# A nanobody against the Xanthobacter DUF3597 protein

A glutamate on a helix, with arginines three residues to either side, marks this site on the DUF3597 domain-containing protein from Xanthobacter. All structures and binding outcomes here are computed predictions, with no measured affinities behind them.

Target: MRRHFSSEDFMVQENAAGETEAPQIPPAALERWQTFADDTPLQLTLTKGDLDNLLLALRNLAIGQSELVAALAAHTNQDQEASVDAMVRANEVARMAFGRINGLIGAIMGAATPVPGGGR

Starting nanobody: QVQLVESGGGLVQAGGSLRLSCAASGFTYDVWRMEWYRQAPGKEREGVARIFSSGHGTRYADSVKGRFTISRDNAKNTVYLQMNSLKPEDTAVYYCNVSFPLGGGEDEDYWGQGTQVTVSA

The two are predicted to dock like this:
Amino acid sequence: MRRHFSSEDFMVQENAAGETEAPQIPPAALERWQTFADDTPLQLTLTKGDLDNLLLALRNLAIGQSELVAALAAHTNQDQEASVDAMVRANEVARMAFGRINGLIGAIMGAATPVPGGGR
Amino acid sequence: QVQLVESGGGLVQAGGSLRLSCAASGFTYDVWRMEWYRQAPGKEREGVARIFSSGHGTRYADSVKGRFTISRDNAKNTVYLQMNSLKPEDTAVYYCNVSFPLGGGEDEDYWGQGTQVTVSA
């Protein structure tokens, strides 16, 4: 038996053990970012971890879209359990993607610097 | 390869506590669902607790509600089961299970090898 938890697990999100929050963009990084003019040329160095955040977020977004399609297909076939399961997967990967995207945005805003001599 | 390693099992007197850990290694993708199961000799494997990686969606078997708490540390790819007020009926091999989404309504599950929990009267 694979597991005992049912398709109603999506509805138990109201009973989650803790708050789900995507990582916040650090306020200091956002404030610094807002000091740049719109046409300021920028340079930045990203780490492998920053690129992992990007690539995994893209994968999670693609999976989330495909899970929404699967949920709709299961719904039209009147398979409520499969539909709810796919919606739960879609929601979970979307939250993880959002967290990874916010982490990357914060890294970019914190690491980007004006190109020397290029600030017209 | 993906590997799950359970730890923290052992022998404990009734009323005691244990904390199980399940650490994942070899992962490059995000896990969306983490669960604990148990199997006593001669019985079917049963679900004990589930948590989503977001921290939402906790669920417990009726027999462990109020005594067991599932938690996770996504940075360490680790799921925990805090077991309090243990009873002889909790004696079993405990398994962790994690699930990766594959898309299209599919996922892929990985199982640990299990850790023995024995609760003496």

Numbering is sequential along each chain, not by an antibody scheme. Residues are the binder's unless marked as the target's. Each trial modifies, and is compared with, the template: the best design so far.

## 1. G103->D

G103->D is expected to reduce affinity sharply. This CDR3 glycine only grazes target I63, S66 and E67, and the variant has no reliable pose. Aspartate may crowd the loop, restrict its backbone or repel target E67.

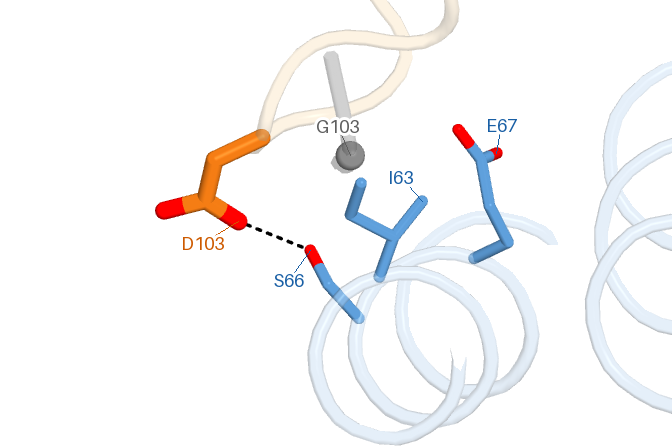
G103->D beside target I63, S66 and E67, with the old side chain gray, the new orange and target residues blue. In every panel, a dashed line is a polar contact in that particular model; some don't hold up in repeat predictions, and the text doesn't count them.

## 2. S53->I and G103->K

S53->I with G103->K gives a large predicted loss. S53, in CDR2, lies lightly against target E92 and M96; the variant cannot be placed confidently. Both charges at 103 now accompany losses, hinting at a need for glycine, though isoleucine may contribute.

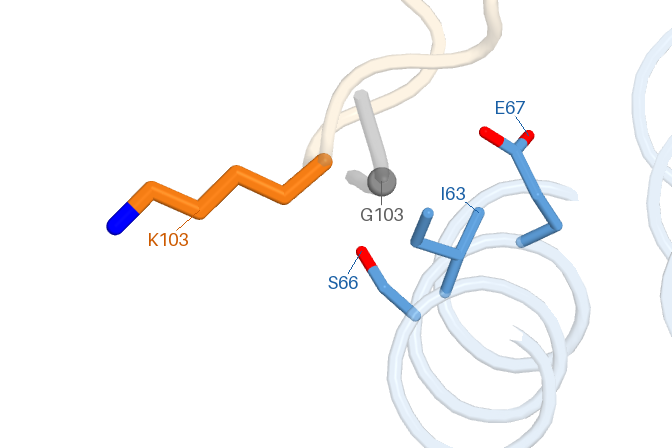
G103->K near target I63, S66 and E67.

## 3. S53->E

With S53->E, the nanobody is less likely to bind, by the model. Glutamate packs against target M96 but brings its charge close to target E92, a probable repulsion. Packing against target F5 and R95 is also lost elsewhere.

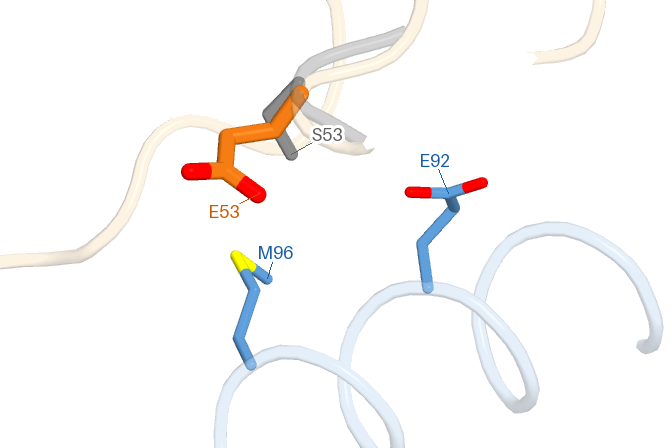
S53->E with target E92 and M96.

## 4. G55->S and E106->K

G55->S with E106->K is expected to enhance affinity. In CDR2, G55 only brushes target A16, whereas serine hydrogen-bonds to target E92 through backbone and side chain and packs against target R95. S53 gains a backbone bond to that glutamate, while S54 loses its side-chain bond. CDR3 position 106 stays marginal to target E67 and R89. The contacts point to serine, but neither substitution is isolated. Both enter the template.

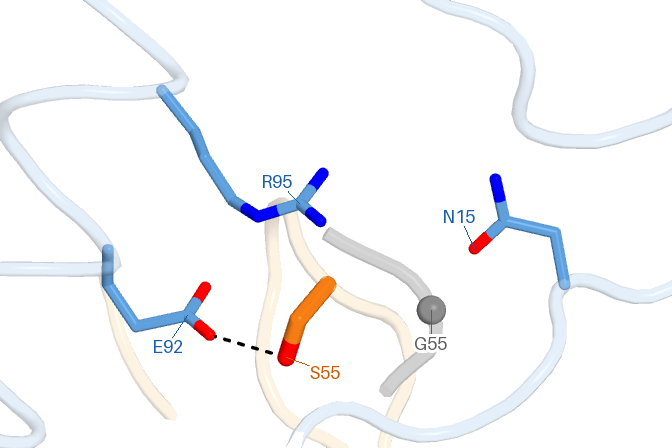
G55->S with target N15, E92 and R95, the old binder laid onto the new pose.

## 5. D30->Y and S55->T

D30->Y and S55->T bring a predicted loss. In CDR1, D30 hydrogen-bonds to target N60, packs against target M96 and forms a salt bridge with target R100. Tyrosine trades these for packing on target L56, R59 and N60 and a hydrogen bond to that arginine. Threonine keeps its bonds to target E92 and reaches target M11 through Q13 as the pose shifts. The new contacts may not repay the lost salt bridge.

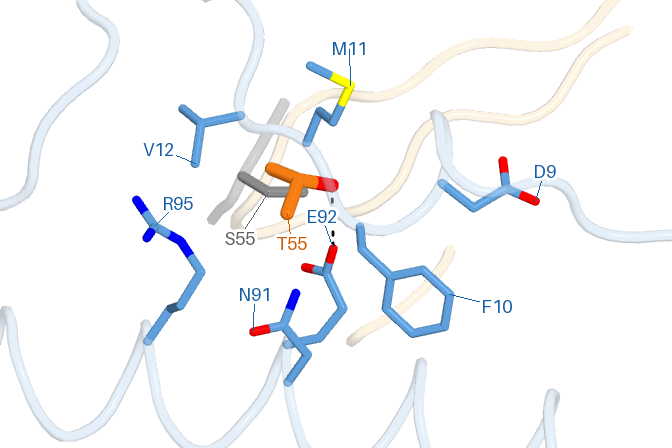
S55->T among target D9, F10, M11, V12, N91, E92 and R95.

## 6. F52->W and G104->V

F52->W with G104->V makes binding far less likely, by the model. F52 in CDR2 rests on target V88 and E92, and the G104 backbone in CDR3 bonds to target S66. No dependable pose remains, and either larger residue could obstruct this close approach.

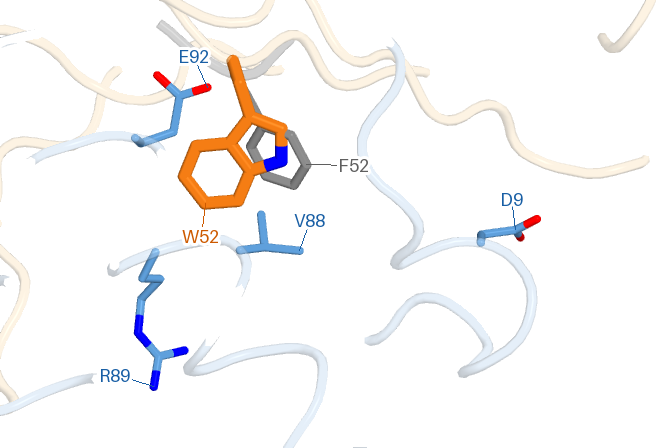
F52->W near target D9, V88, R89 and E92.

## 7. S55->G and D107->Y

S55->G plus D107->Y is expected to reduce affinity greatly. The substitutions remove the hydroxyl bonded to target E92 and the CDR3 charge paired with target R89, leaving the pose uncertain. The starting design docks with G55, so suspicion falls more on the lost salt bridge.

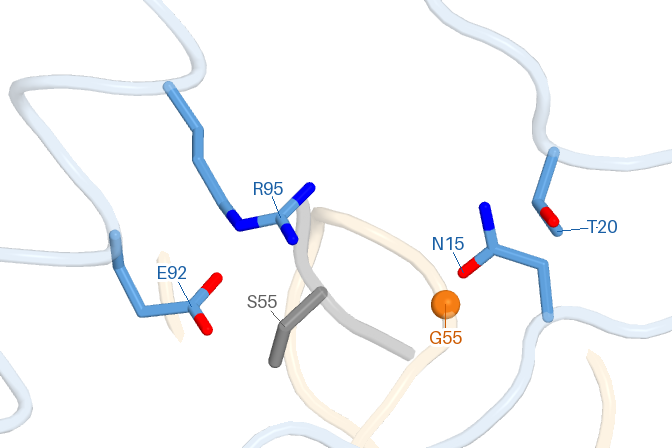
S55->G with target N15, T20, E92 and R95, the variant laid onto the earlier pose.

## 8. D30->E and A49->G

D30->E with A49->G is a predicted loss. Glutamate preserves all of aspartate's interactions and adds packing on target R100, while framework position 49 loses only a faint touch on target F5. The contacts do not explain the result.

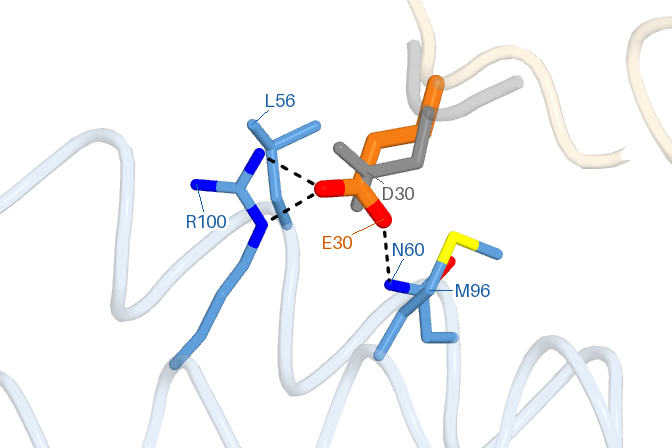
D30->E with target L56, N60, M96 and R100.

## 9. Y29->I and G104->Y

Y29->I and G104->Y leave the design much less likely to bind, by the model. No trustworthy pose emerges. Isoleucine removes the CDR1 ring lying against target R59, and tyrosine adds bulk where the backbone meets target S66. Either could be responsible.

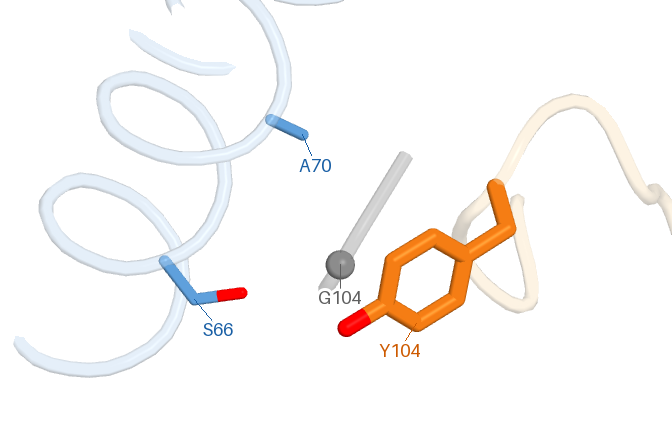
G104->Y near target S66 and A70, the variant laid onto the earlier pose.

## 10. D30->H and G105->V

A large predicted loss follows D30->H with G105->V. Histidine gives up the negative charge facing target R100. Branched valine replaces a CDR3 glycine whose backbone bonds to target E67 and R89, and may distort that turn. Without a credible pose, the causes remain unresolved.

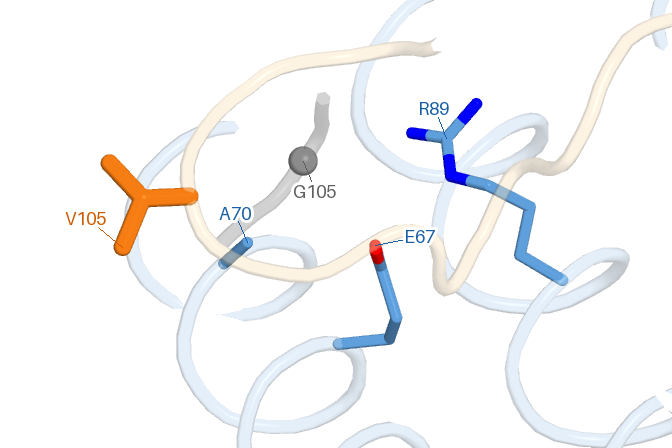
G105->V near target E67, A70 and R89, the variant laid onto the earlier pose.

## 11. Y29->N and G105->K

Y29->N with G105->K is expected to reduce affinity steeply. Again the complex cannot be modelled reliably. Asparagine offers target R59 less surface than tyrosine does, and lysine could suit target E67 but repel target R89. Losing glycine may matter more than charge, though 105 is not changed alone.

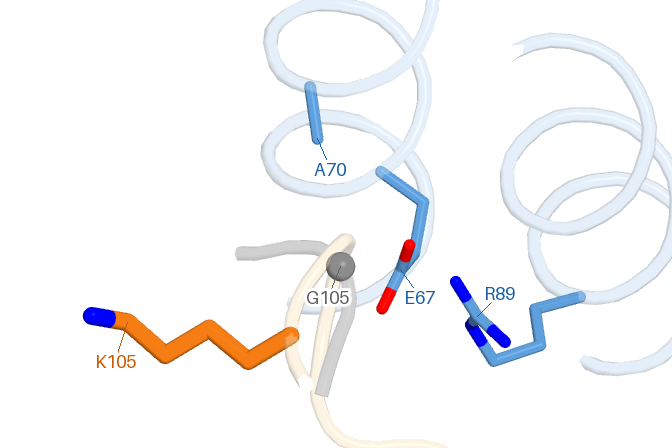
G105->K near target E67, A70 and R89, the variant laid onto the earlier pose.

## 12. F52->L and S53->A

F52->L with S53->A makes binding more likely, by the model. Leucine still packs against target V88 and E92, and alanine retains the backbone bond to target E92, which needs no hydroxyl. Smaller side chains may seat CDR2 better, but the unchanged contacts do not show why. Both join the template.

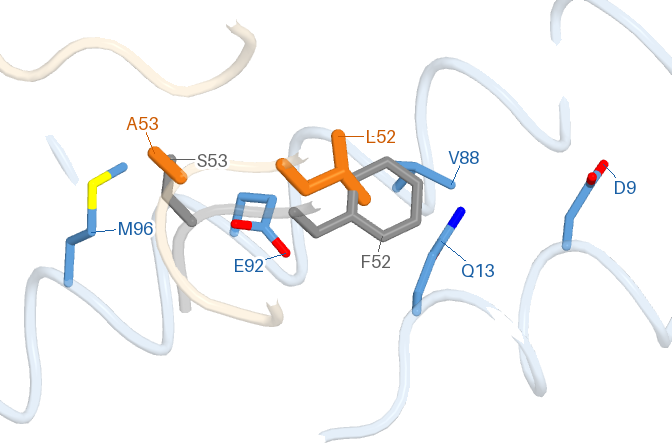
F52->L and S53->A with target D9, Q13, V88, E92 and M96.

## 13. F100->V

F100->V yields a predicted gain. The CDR3 phenylalanine has no stable target contact, and valine only skims target R59. Nearby, P101 gains packing on target R89 while G105 loses its bond to it, suggesting an indirect effect through loop shape. The template takes V100.

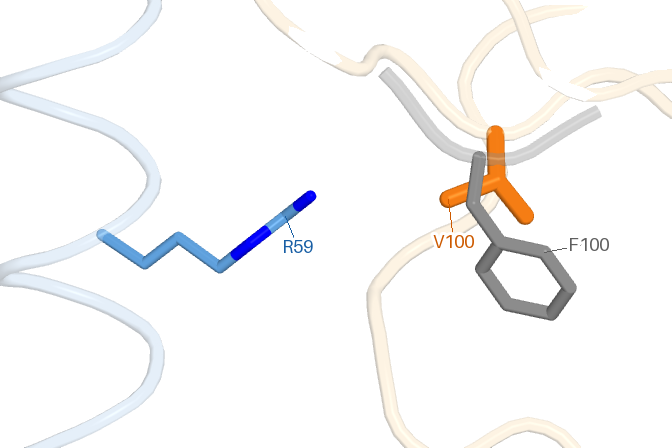
F100->V beside target R59.

## 14. L102->K

L102->K leaves predicted affinity about the same. Either CDR3 residue makes only glancing contact with target R59, which may explain the tolerance. The binder's own R59 gains a bond to the backbone of target D9, without evident benefit. The template keeps leucine.

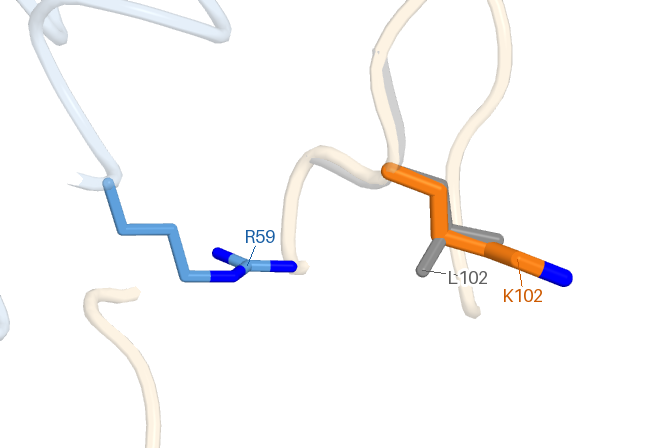
L102->K beside target R59.

## 15. L52->F and G104->P

L52->F with G104->P produces a large predicted loss. Phenylalanine adds packing on target F5 and D9, but A53 loses its bond to target E92. Proline, lacking an amide hydrogen, replaces backbone bonds to target S66 and E67 with packing on the serine alone. Earlier templates accommodate F52, so proline is the likelier cause.

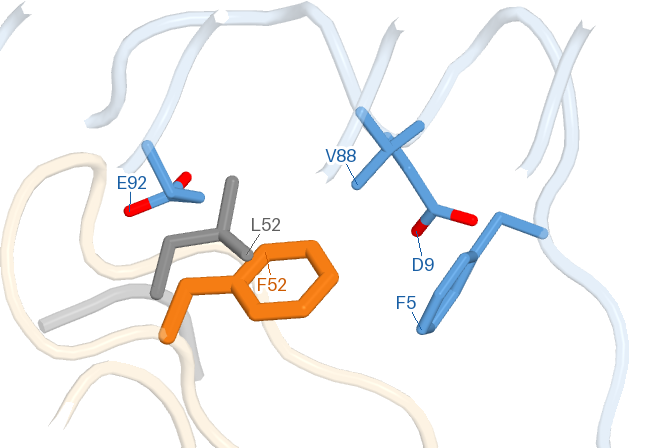
L52->F with target F5, D9, V88 and E92.

## 16. S55->L and P101->L

S55->L and P101->L are expected to reduce affinity. L101 preserves proline's backbone bond to target R59 and its packing on target I63, R89 and V93. L55 loses both bonds to target E92, the pose shifts, and W32 and L52 leave target V88. The missing serine bonds are a plausible cause, as is lost proline rigidity.

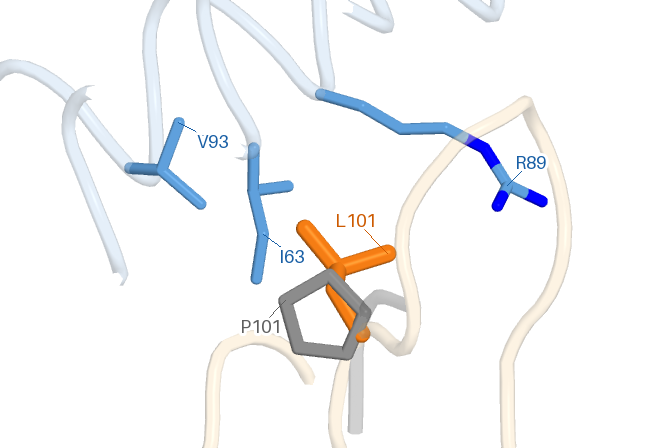
P101->L with target I63, R89 and V93.

## 17. P101->E

With P101->E, binding is far less likely, by the model. Glutamate gains a salt bridge to target R89 but approaches the like charge of target E67 and loses packing on target V93. W32 leaves target V88, and G104 loses its bond to target S66. This partly hydrophobic spot apparently suits a compact, nonpolar residue.

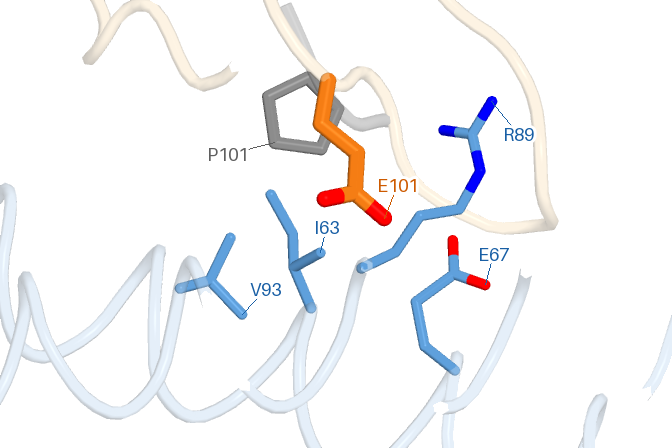
P101->E with target I63, E67, R89 and V93.

## 18. V31->I

V31->I makes no appreciable difference to predicted affinity. Both CDR1 side chains sit at the fringe of target M96, so the extra carbon seems to find little to touch. The template keeps valine.

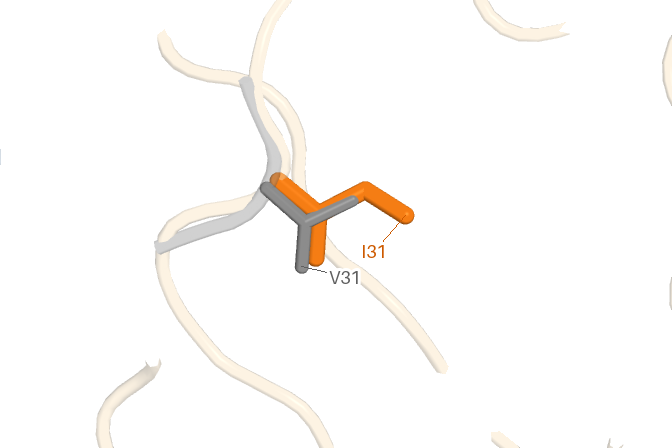
V31->I, with no target residue close enough to be drawn.

## What the predictions favor

The best design is the template from trial 13, carrying F52->L, S53->A, G55->S, F100->V and E106->K. Its interface is confidently modelled, and it is far more likely to bind than the start, by the model.

Final nanobody: QVQLVESGGGLVQAGGSLRLSCAASGFTYDVWRMEWYRQAPGKEREGVARILASSHGTRYADSVKGRFTISRDNAKNTVYLQMNSLKPEDTAVYYCNVSVPLGGGKDEDYWGQGTQVTVSA

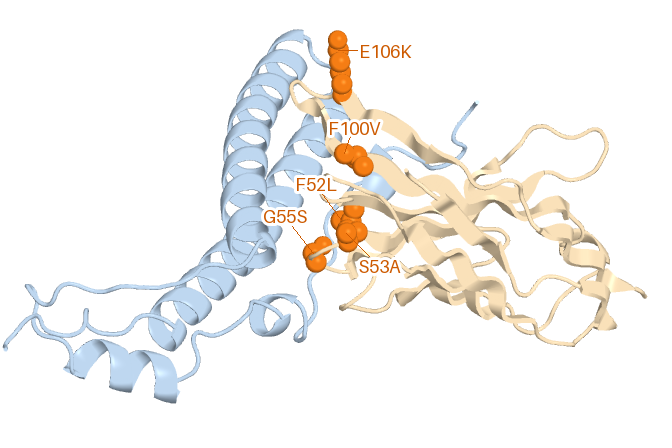
The final complex, target pale blue and binder pale orange, with side chains that differ from the start as orange spheres.

The predictions favor surrounding target E92 with hydrogen-bond donors: the backbone of binder positions 53 to 55 and a small hydroxyl at 55. They favor hydrophobic packing from W32 and L52 on target V88, and from P101 on target I63 and V93, with a modest side chain at 100. Y29 rests against target R59.

Charges pair up around this core: D30 with target R100, D107 with target R89, R33 with target D85, and binder R59 with target D9. The last two pairs are untested by substitution.

Glycines at 103 to 105 appear to let the CDR3 backbone approach target S66 and E67. Every variant replacing one shows a large predicted loss, although only 103 is tested alone. The predictions argue against side chains there, against acids at 53 or 101, near the target's glutamates, and against trading the salt-bridging aspartates for aromatic rings.